A two-helix minibinder against 8-oxo-dGTP diphosphatase from Actinomadura

The starting design was a 66-residue minibinder whose two helices lay across a surface made mostly of loops on the Actinomadura enzyme 8-oxo-dGTP diphosphatase. All structures and effects on binding described here were estimates from a structure prediction model, presumably reasonable but never measured.

Target sequence: MASAVPQDEPFGVAVILTDRLGRVLMHLRDDVPGIAWPGYWSLPSGLAEPGETPAEAVSRELREETGLSLSLTQRLEHPPGPDGDRVVFFTGFWHGDPATIPLTEGVKLEFYPPSGLAGLRVPPFVTEALQQLQDVGLLGGAADEVDL

Starting binder sequence: SKEEERARLMVEYRAAVADWKRLVDAHAEYLLSGNATEEQIDKDYEAMRQAWSRIRTLWRQILALQ

Predicted starting complex, target first:
């Protein structure tokens, strides 16, 4: 009930996709001079457009960034920090090969186990969301039990 | 017309979002540099709040035309 984001406030969405091994699909941002955050690893994410529900926004962002259309489940909201917006996180399963995705943004997609993220430059809101999901057993473990 | 104004505002909205994302990403990289100062952190936060405020204004203007 409290997880719904009112239409009169902007919000962000992000998606955590896992594979059968419990690895998280990470998105490497462009590594060229003159763009923001070259070489940072993040999630498919973005701000909603006015009038979208969280489910509509996350499906649009995932499709725009990866071409994927998947069943996604809303899990949690990250509250606004000093840097801006609330972010609604979704999870989903994807067992494909990231190298086959025709990316329209960024350099590549790659699966990482959660333990492997410590060596990457990752935004804090991503790290916090992954930890929260791991603490309640919704990261990695659930993916190990979903075959096919 | 309303349709033309909404389309123009959507262009501005998307540009404002891109600007805000750039500021957020640059600030996070600055924090990871190991050279962060409190003065620059405060300046970054002010810039991000101003960019977010513009996003909120555009969001509300667009909703008002729906």
């Amino acid at each position: 009930m409290a997880s719904a984001v009112p239409q009169d406030e902007p919000f962000g969405v992000a998606v955590i996709l896992t594979d059968r091994l419990g690895r998280v699909l990470m998105h490497l941002r462009d590594d060229v001079p003159g763009i923001a955050w070259p070489g940072y690893w993040s999630l498919p994410s973005g701000l909603a457009e006015p009038g979208e529900t969280p489910a509509e926004a996350v499906s649009r962002e995932l499709r725009e960034e990866t071409g994927l259309s998947l069943s996604l489940t809303q899990r949690l909201e990250h509250p606004p920090g000093p840097d801006g917006d609330r972010v609604v996180f979704f999870t989903g399963f994807w067992h494909g090969d990231p190298a086959t995705i025709p990316l329209t943004e960024g350099v590549k997609l790659e699966f990482y186990p959660p333990s492997g993220l410590a060596g990457l430059r990752v935004p804090p809101f991503v790290t916090e969301a992954l930890q929260q999901l791991q603490d309640v057993g919704l990261l990695g473990g659930a993916a190990d039990e979903v075959d096919l | 017309s309303k349709e033309e104004e909404r389309a123009r505002l959507m262009v501005e909205y998307r540009a404002a979002v891109a600007d805000w994302k750039r500021l957020v990403d640059a600030h996070a990289e600055y924090l990871l540099s190991g050279n962060a100062t409190e003065e620059q952190i405060d300046k970054d936060y002010e810039a991000m709040r101003q960019a977010w405020s513009r996003i909120r204004t555009l969001w509300r203007q667009i909703l008002a035309l729906q």

The first helix ran from target E49 and P50, past L47, to W37 and Y40. The second returned along the target loop from P82 to D85 and covered the stretch from Q7 to F11. Each variant was compared with the parent sequence, meaning the best design up to that point. Substitutions always refer to the binder, and target residues are identified as such.

The first variant, W52T, replaced a second-helix tryptophan that rested against target P10, L47, G84 and D85. Predicted affinity was lower. The variant could not be placed reliably on the target, probably because threonine is too small to span these separate segments.

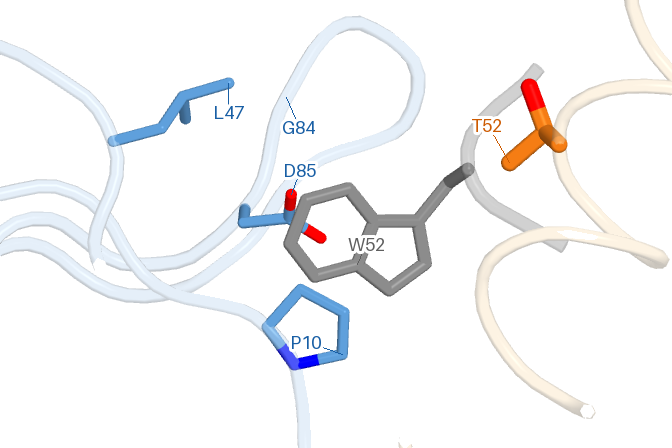
W52T with target P10, L47, G84 and D85; in the close-ups, the old side chain is gray, the new one orange and the target's residues blue. Only one of the repeated predictions is pictured each time, with dashes for its possible hydrogen bonds; the text goes by what most predictions agree on, which may be fewer bonds.

A28I enlarged a first-helix alanine that touched target W37. It was predicted to strengthen binding and entered the parent sequence. Isoleucine reached target A36 as well as W37, presumably covering nonpolar surface that a methyl group had left open.

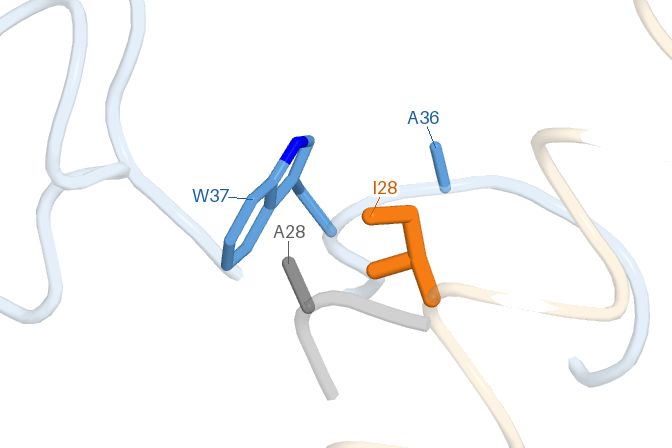
A28I with target A36 and W37.

E12Q/Y13W altered two first-helix neighbors. E12 had no steady target contact, while Y13 lay against target P50 and hydrogen-bonded to the backbone of target A48. The predicted effect was positive, and both were kept. Q12 remained uninvolved, and W13 gave up the hydrogen bond to lie over target E49 and P50. The broader ring may have suited the proline, although removing a negative charge near an acidic site could also have helped.

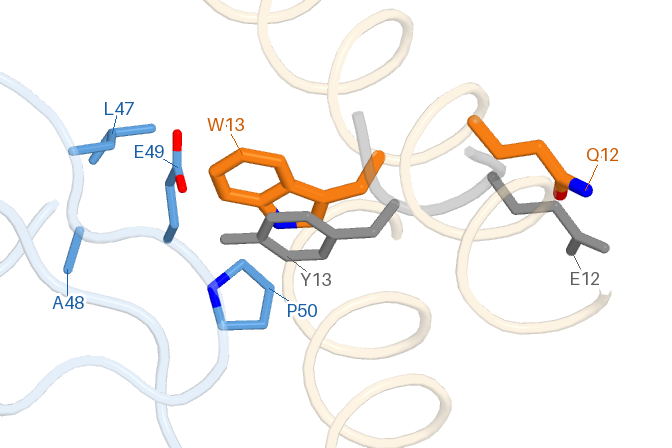
E12Q/Y13W with target L47, A48, E49 and P50.

I62V shortened a residue near the end of the second helix that contacted target P50. Predicted affinity was much lower. Valine still touched the proline, and although binder M48 lost target P82, the contacts hardly explained so large a drop.

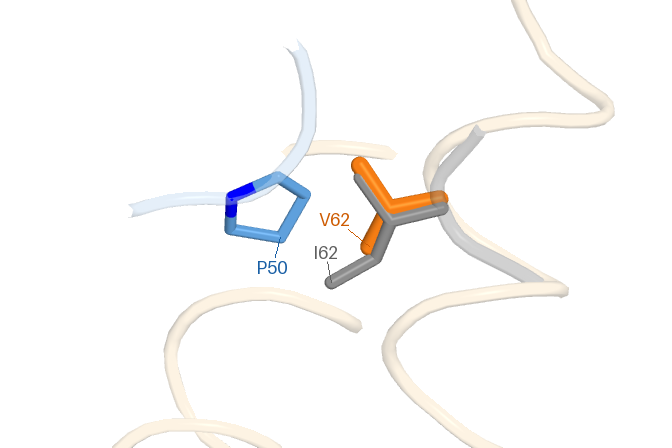
I62V with target P50.

I55L rearranged a second-helix side chain resting on target P10. It was predicted to be helpful and was carried forward. Leucine kept that contact, while binder W13 replaced W20 against target L47, and binder D25 engaged target I35 and the A36 backbone. Moving the branch away from the backbone may have suited both the helix and its fit against the proline.

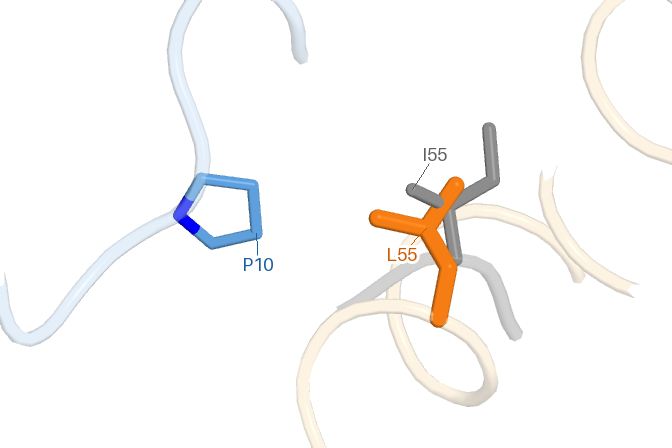
I55L with target P10.

W20V removed a first-helix tryptophan that lay against target D83 and D85 and hydrogen-bonded to the D83 backbone. The predicted effect was strongly negative. Valine made no steady contact, and binder M48 and W52 lost target P82 and P10, respectively. The indole's reach and its NH donor probably both helped to hold this loop.

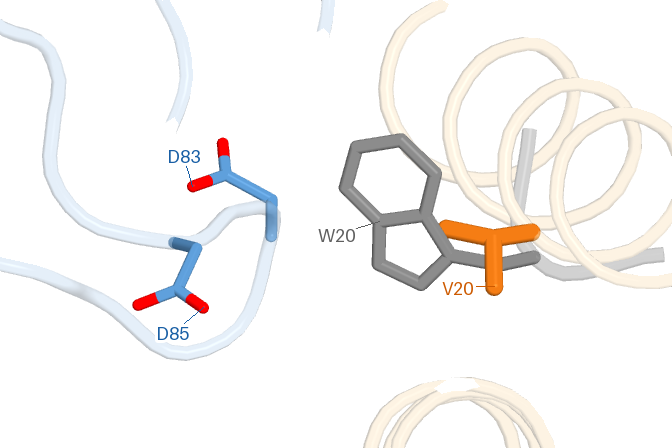
W20V with target D83 and D85.

R49Q/L55M/R56I changed the second helix, where R49 had no steady contact, L55 touched target P10, and R56 lay along target E9 and P10, forming a salt bridge with E9. Predicted affinity was higher, and all three joined the parent sequence. Q49 grazed target P82, M55 stayed on P10, and I56 touched E9 and P10 without the salt bridge. Binder W13 also reached P10. Better nonpolar enclosure of this proline was a plausible cause, but no single substitution could be credited.

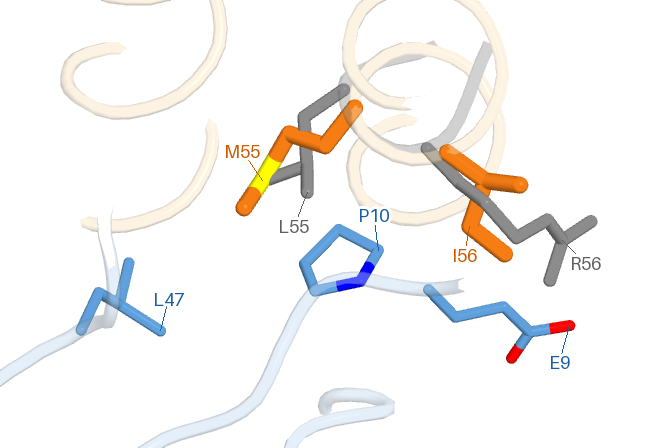
R56I and L55M with target E9, P10 and L47.

W52Y put a different aromatic ring in place of the tryptophan that contacted target P10, L47, G84 and D85 and now hydrogen-bonded to the G84 backbone. It was predicted to weaken binding greatly. Tyrosine formed hydrogen bonds to target D85 and the P10 backbone but lost L47 and G84, and binder W20 let go of target D83. As with threonine, the smaller side chain apparently could not replace the indole's coverage.

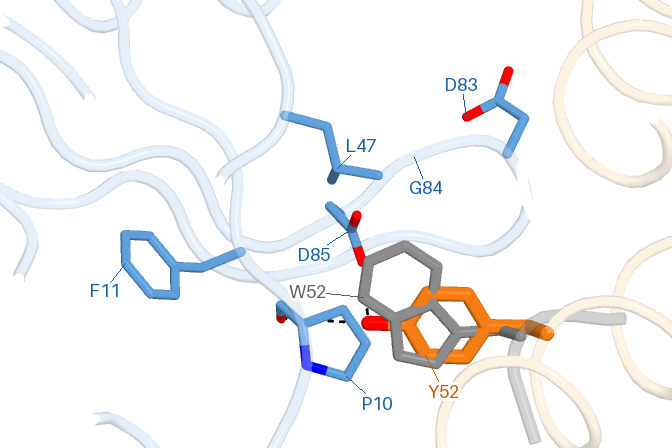
W52Y with target P10, F11, L47, D83, G84 and D85.

M55T exchanged the methionine on target P10 for a short polar residue. Predicted affinity fell sharply. Threonine made only glancing contact, and binder W13 also lost the proline, suggesting that this position needed a longer nonpolar side chain.

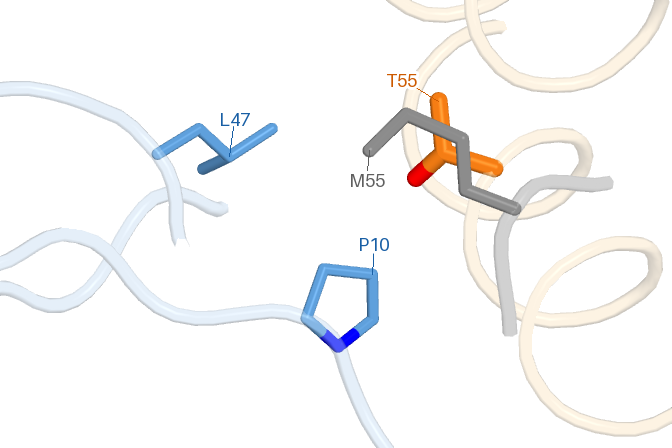
M55T with target P10 and L47.

M55V/I56V/I62F replaced the residues touching target P10, E9 and P10, and P50, respectively. The combination was predicted to be very harmful. Both valines still met P10 and F62 met P50, but V56 lost E9, binder W13 lost P10 and binder W52 lost target L47. A new salt bridge from binder R14 to target E49 did not make up the difference. The valines may have loosened the packing, though the phenylalanine could equally have contributed.

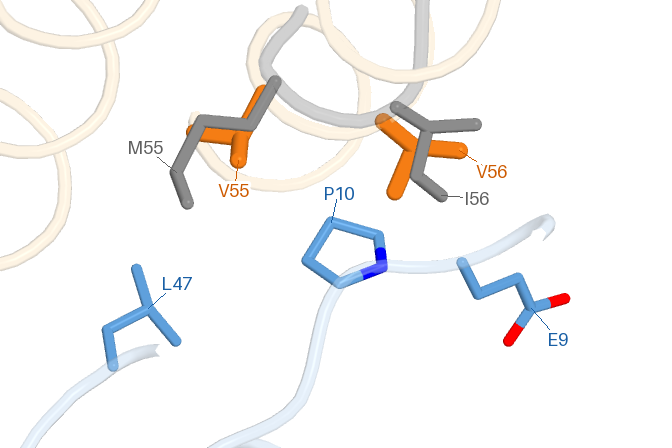
I56V and M55V with target E9, P10 and L47.

I56R/L63K introduced positive charges in place of I56, which rested on target E9 and P10, and L63, which only brushed target Q7, P50 and G51. Predicted affinity was far lower, and no dependable binding arrangement emerged. Arginine had been tolerated at position 56 earlier, so the cause may have been the lysine or the changed surroundings.

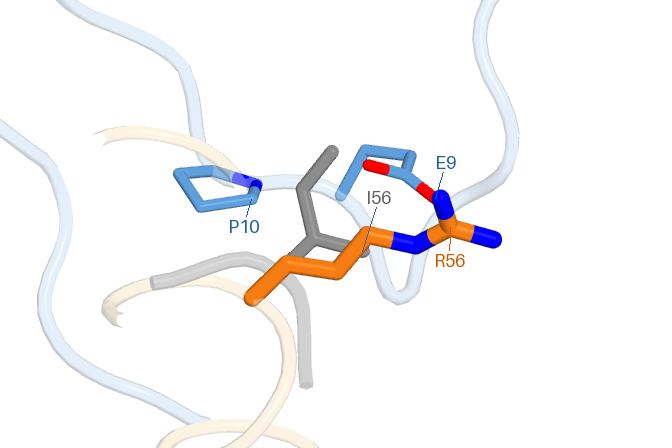
I56R with target E9 and P10.

M48L replaced a second-helix methionine spanning target P82 and D83. The predicted effect was negative. Leucine retained only D83, and binder W20 no longer lay against that aspartate. Methionine's longer, flexible chain probably followed the loop better.

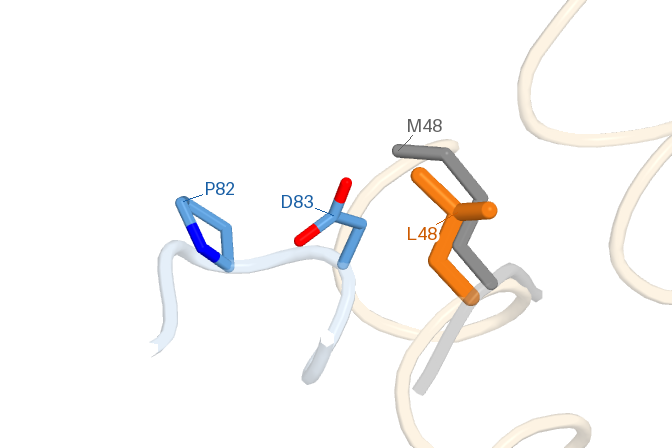
M48L with target P82 and D83.

I56L swapped the isoleucine on target E9 and P10 for its isomer. This was predicted to weaken binding substantially. Leucine held E9 but missed P10, binder W52 lost target L47 and its bond to G84, and binder R60 lost its salt bridge to E9. Side-chain shape, beyond hydrophobicity alone, seemed to govern how this helix settled.

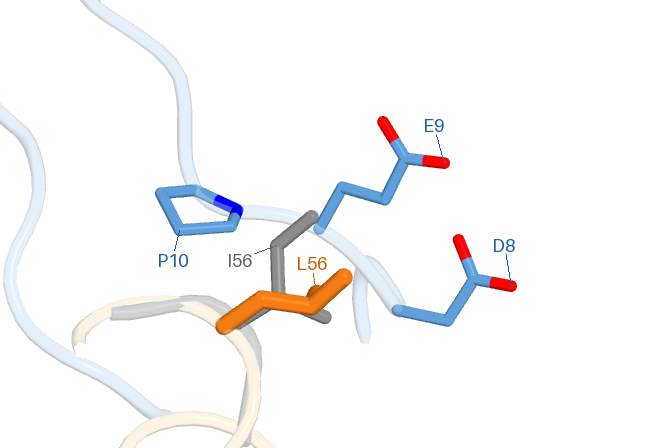
I56L with target D8, E9 and P10.

D25E/I62M altered D25, which touched target I35 and hydrogen-bonded to the target A36 backbone, together with I62 on target P50. Predicted affinity dropped steeply. E25 touched target G34, I35 and A36 but lacked the hydrogen bond, and M62 stayed on P50 while binder M10 left it. Either the missing bond or altered packing at the proline could have been responsible.

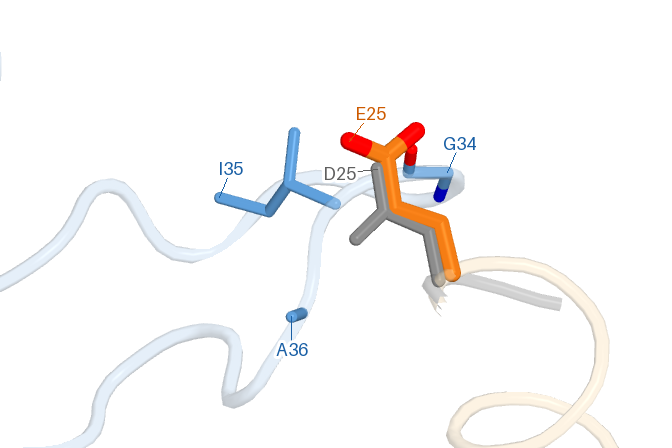
D25E with target G34, I35 and A36.

L32I modified the end of the first helix, where leucine lay against target W37 and Y40. It was predicted to be harmless but no better, so the parent sequence stayed unchanged. Isoleucine touched both rings, which apparently accepted either shape.

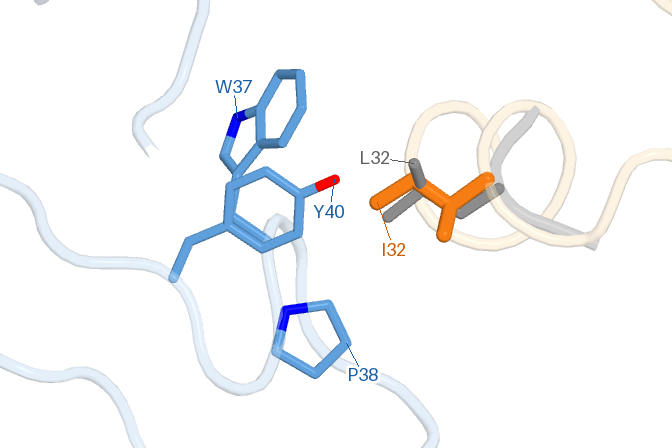
L32I with target W37, P38 and Y40.

V24H/L32A/Q49E replaced a valine on target D83, the leucine on target W37 and Y40, and the glutamine grazing target P82. The predicted effect was strongly negative. H24 hydrogen-bonded to the D83 backbone, but binder W20 and M48 both lost D83, and neither A32 nor E49 of the binder made steady contact. Histidine may have displaced W20, although the uncovered rings and added negative charge were also possible causes.

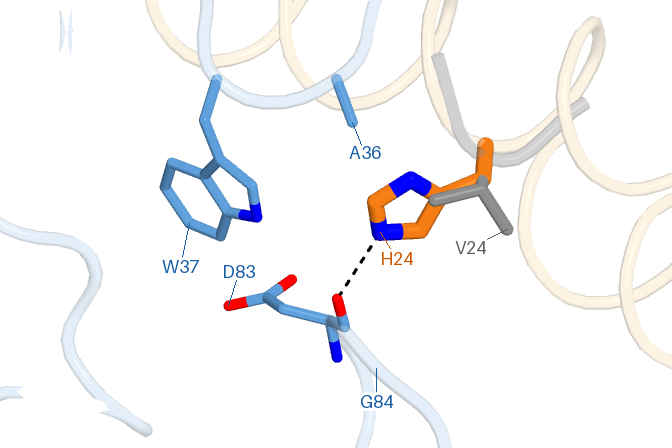
V24H with target A36, W37, D83 and G84.

R60T/I62Y removed an arginine that formed salt bridges with target D8 and E9 and a hydrogen bond to the D8 backbone, and enlarged the residue on target P50. It was predicted to be very harmful, and the variant could not be positioned with confidence. Lost charge pairing was one likely reason and the bulky tyrosine another, but their effects could not be separated.

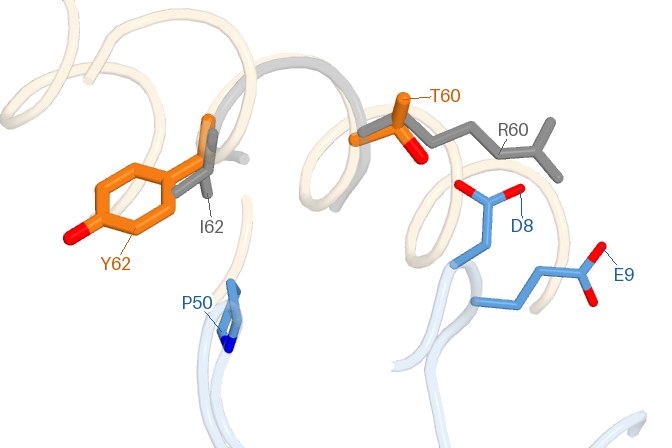
R60T/I62Y with target D8, E9 and P50, the variant laid onto the pose of the parent sequence.

The best design overall therefore carried E12Q/Y13W/A28I/R49Q/I55M/R56I relative to the start. Its predicted affinity was far higher, and its interface was modelled with confidence.

Final binder sequence: SKEEERARLMVQWRAAVADWKRLVDAHIEYLLSGNATEEQIDKDYEAMQQAWSRMITLWRQILALQ

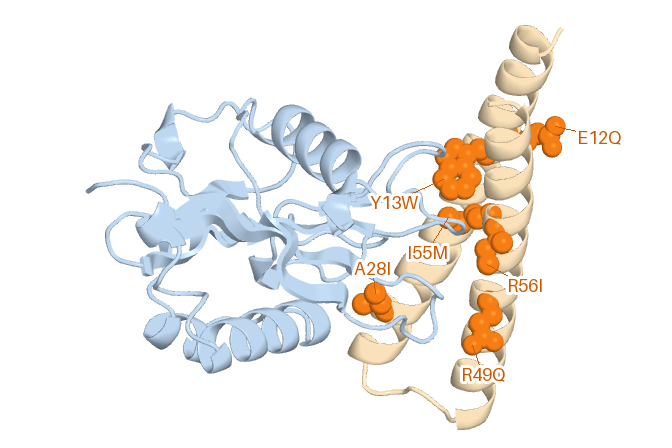
The final complex, with the target pale blue, the binder pale orange and side chains that differ from the start shown as orange spheres.

The predictions favored a binder that enclosed target P10 and P50 with well-fitted nonpolar groups. Binder W13 and W59 touched both prolines, although W59 was never varied. Position 55 favored a long nonpolar side chain such as leucine or methionine, and isoleucine was present at 56 and 62 in the best design, with even close relatives faring poorly. Along the target loop from P82 to D85, the predictions favored tryptophan at binder positions 20 and 52, each hydrogen-bonding to the backbone, and methionine at 48. Target W37 and Y40 suited medium aliphatic residues, with isoleucine at binder position 28 and either leucine or isoleucine at 32.

Binder D25 against the target A36 backbone and binder R60 against target D8 and E9 appeared worth keeping, though neither was tested alone. The predictions argued against shrinking the tryptophans at 20 and 52, placing a short polar residue on target P10, or accepting new hydrogen bonds and salt bridges at the cost of established packing.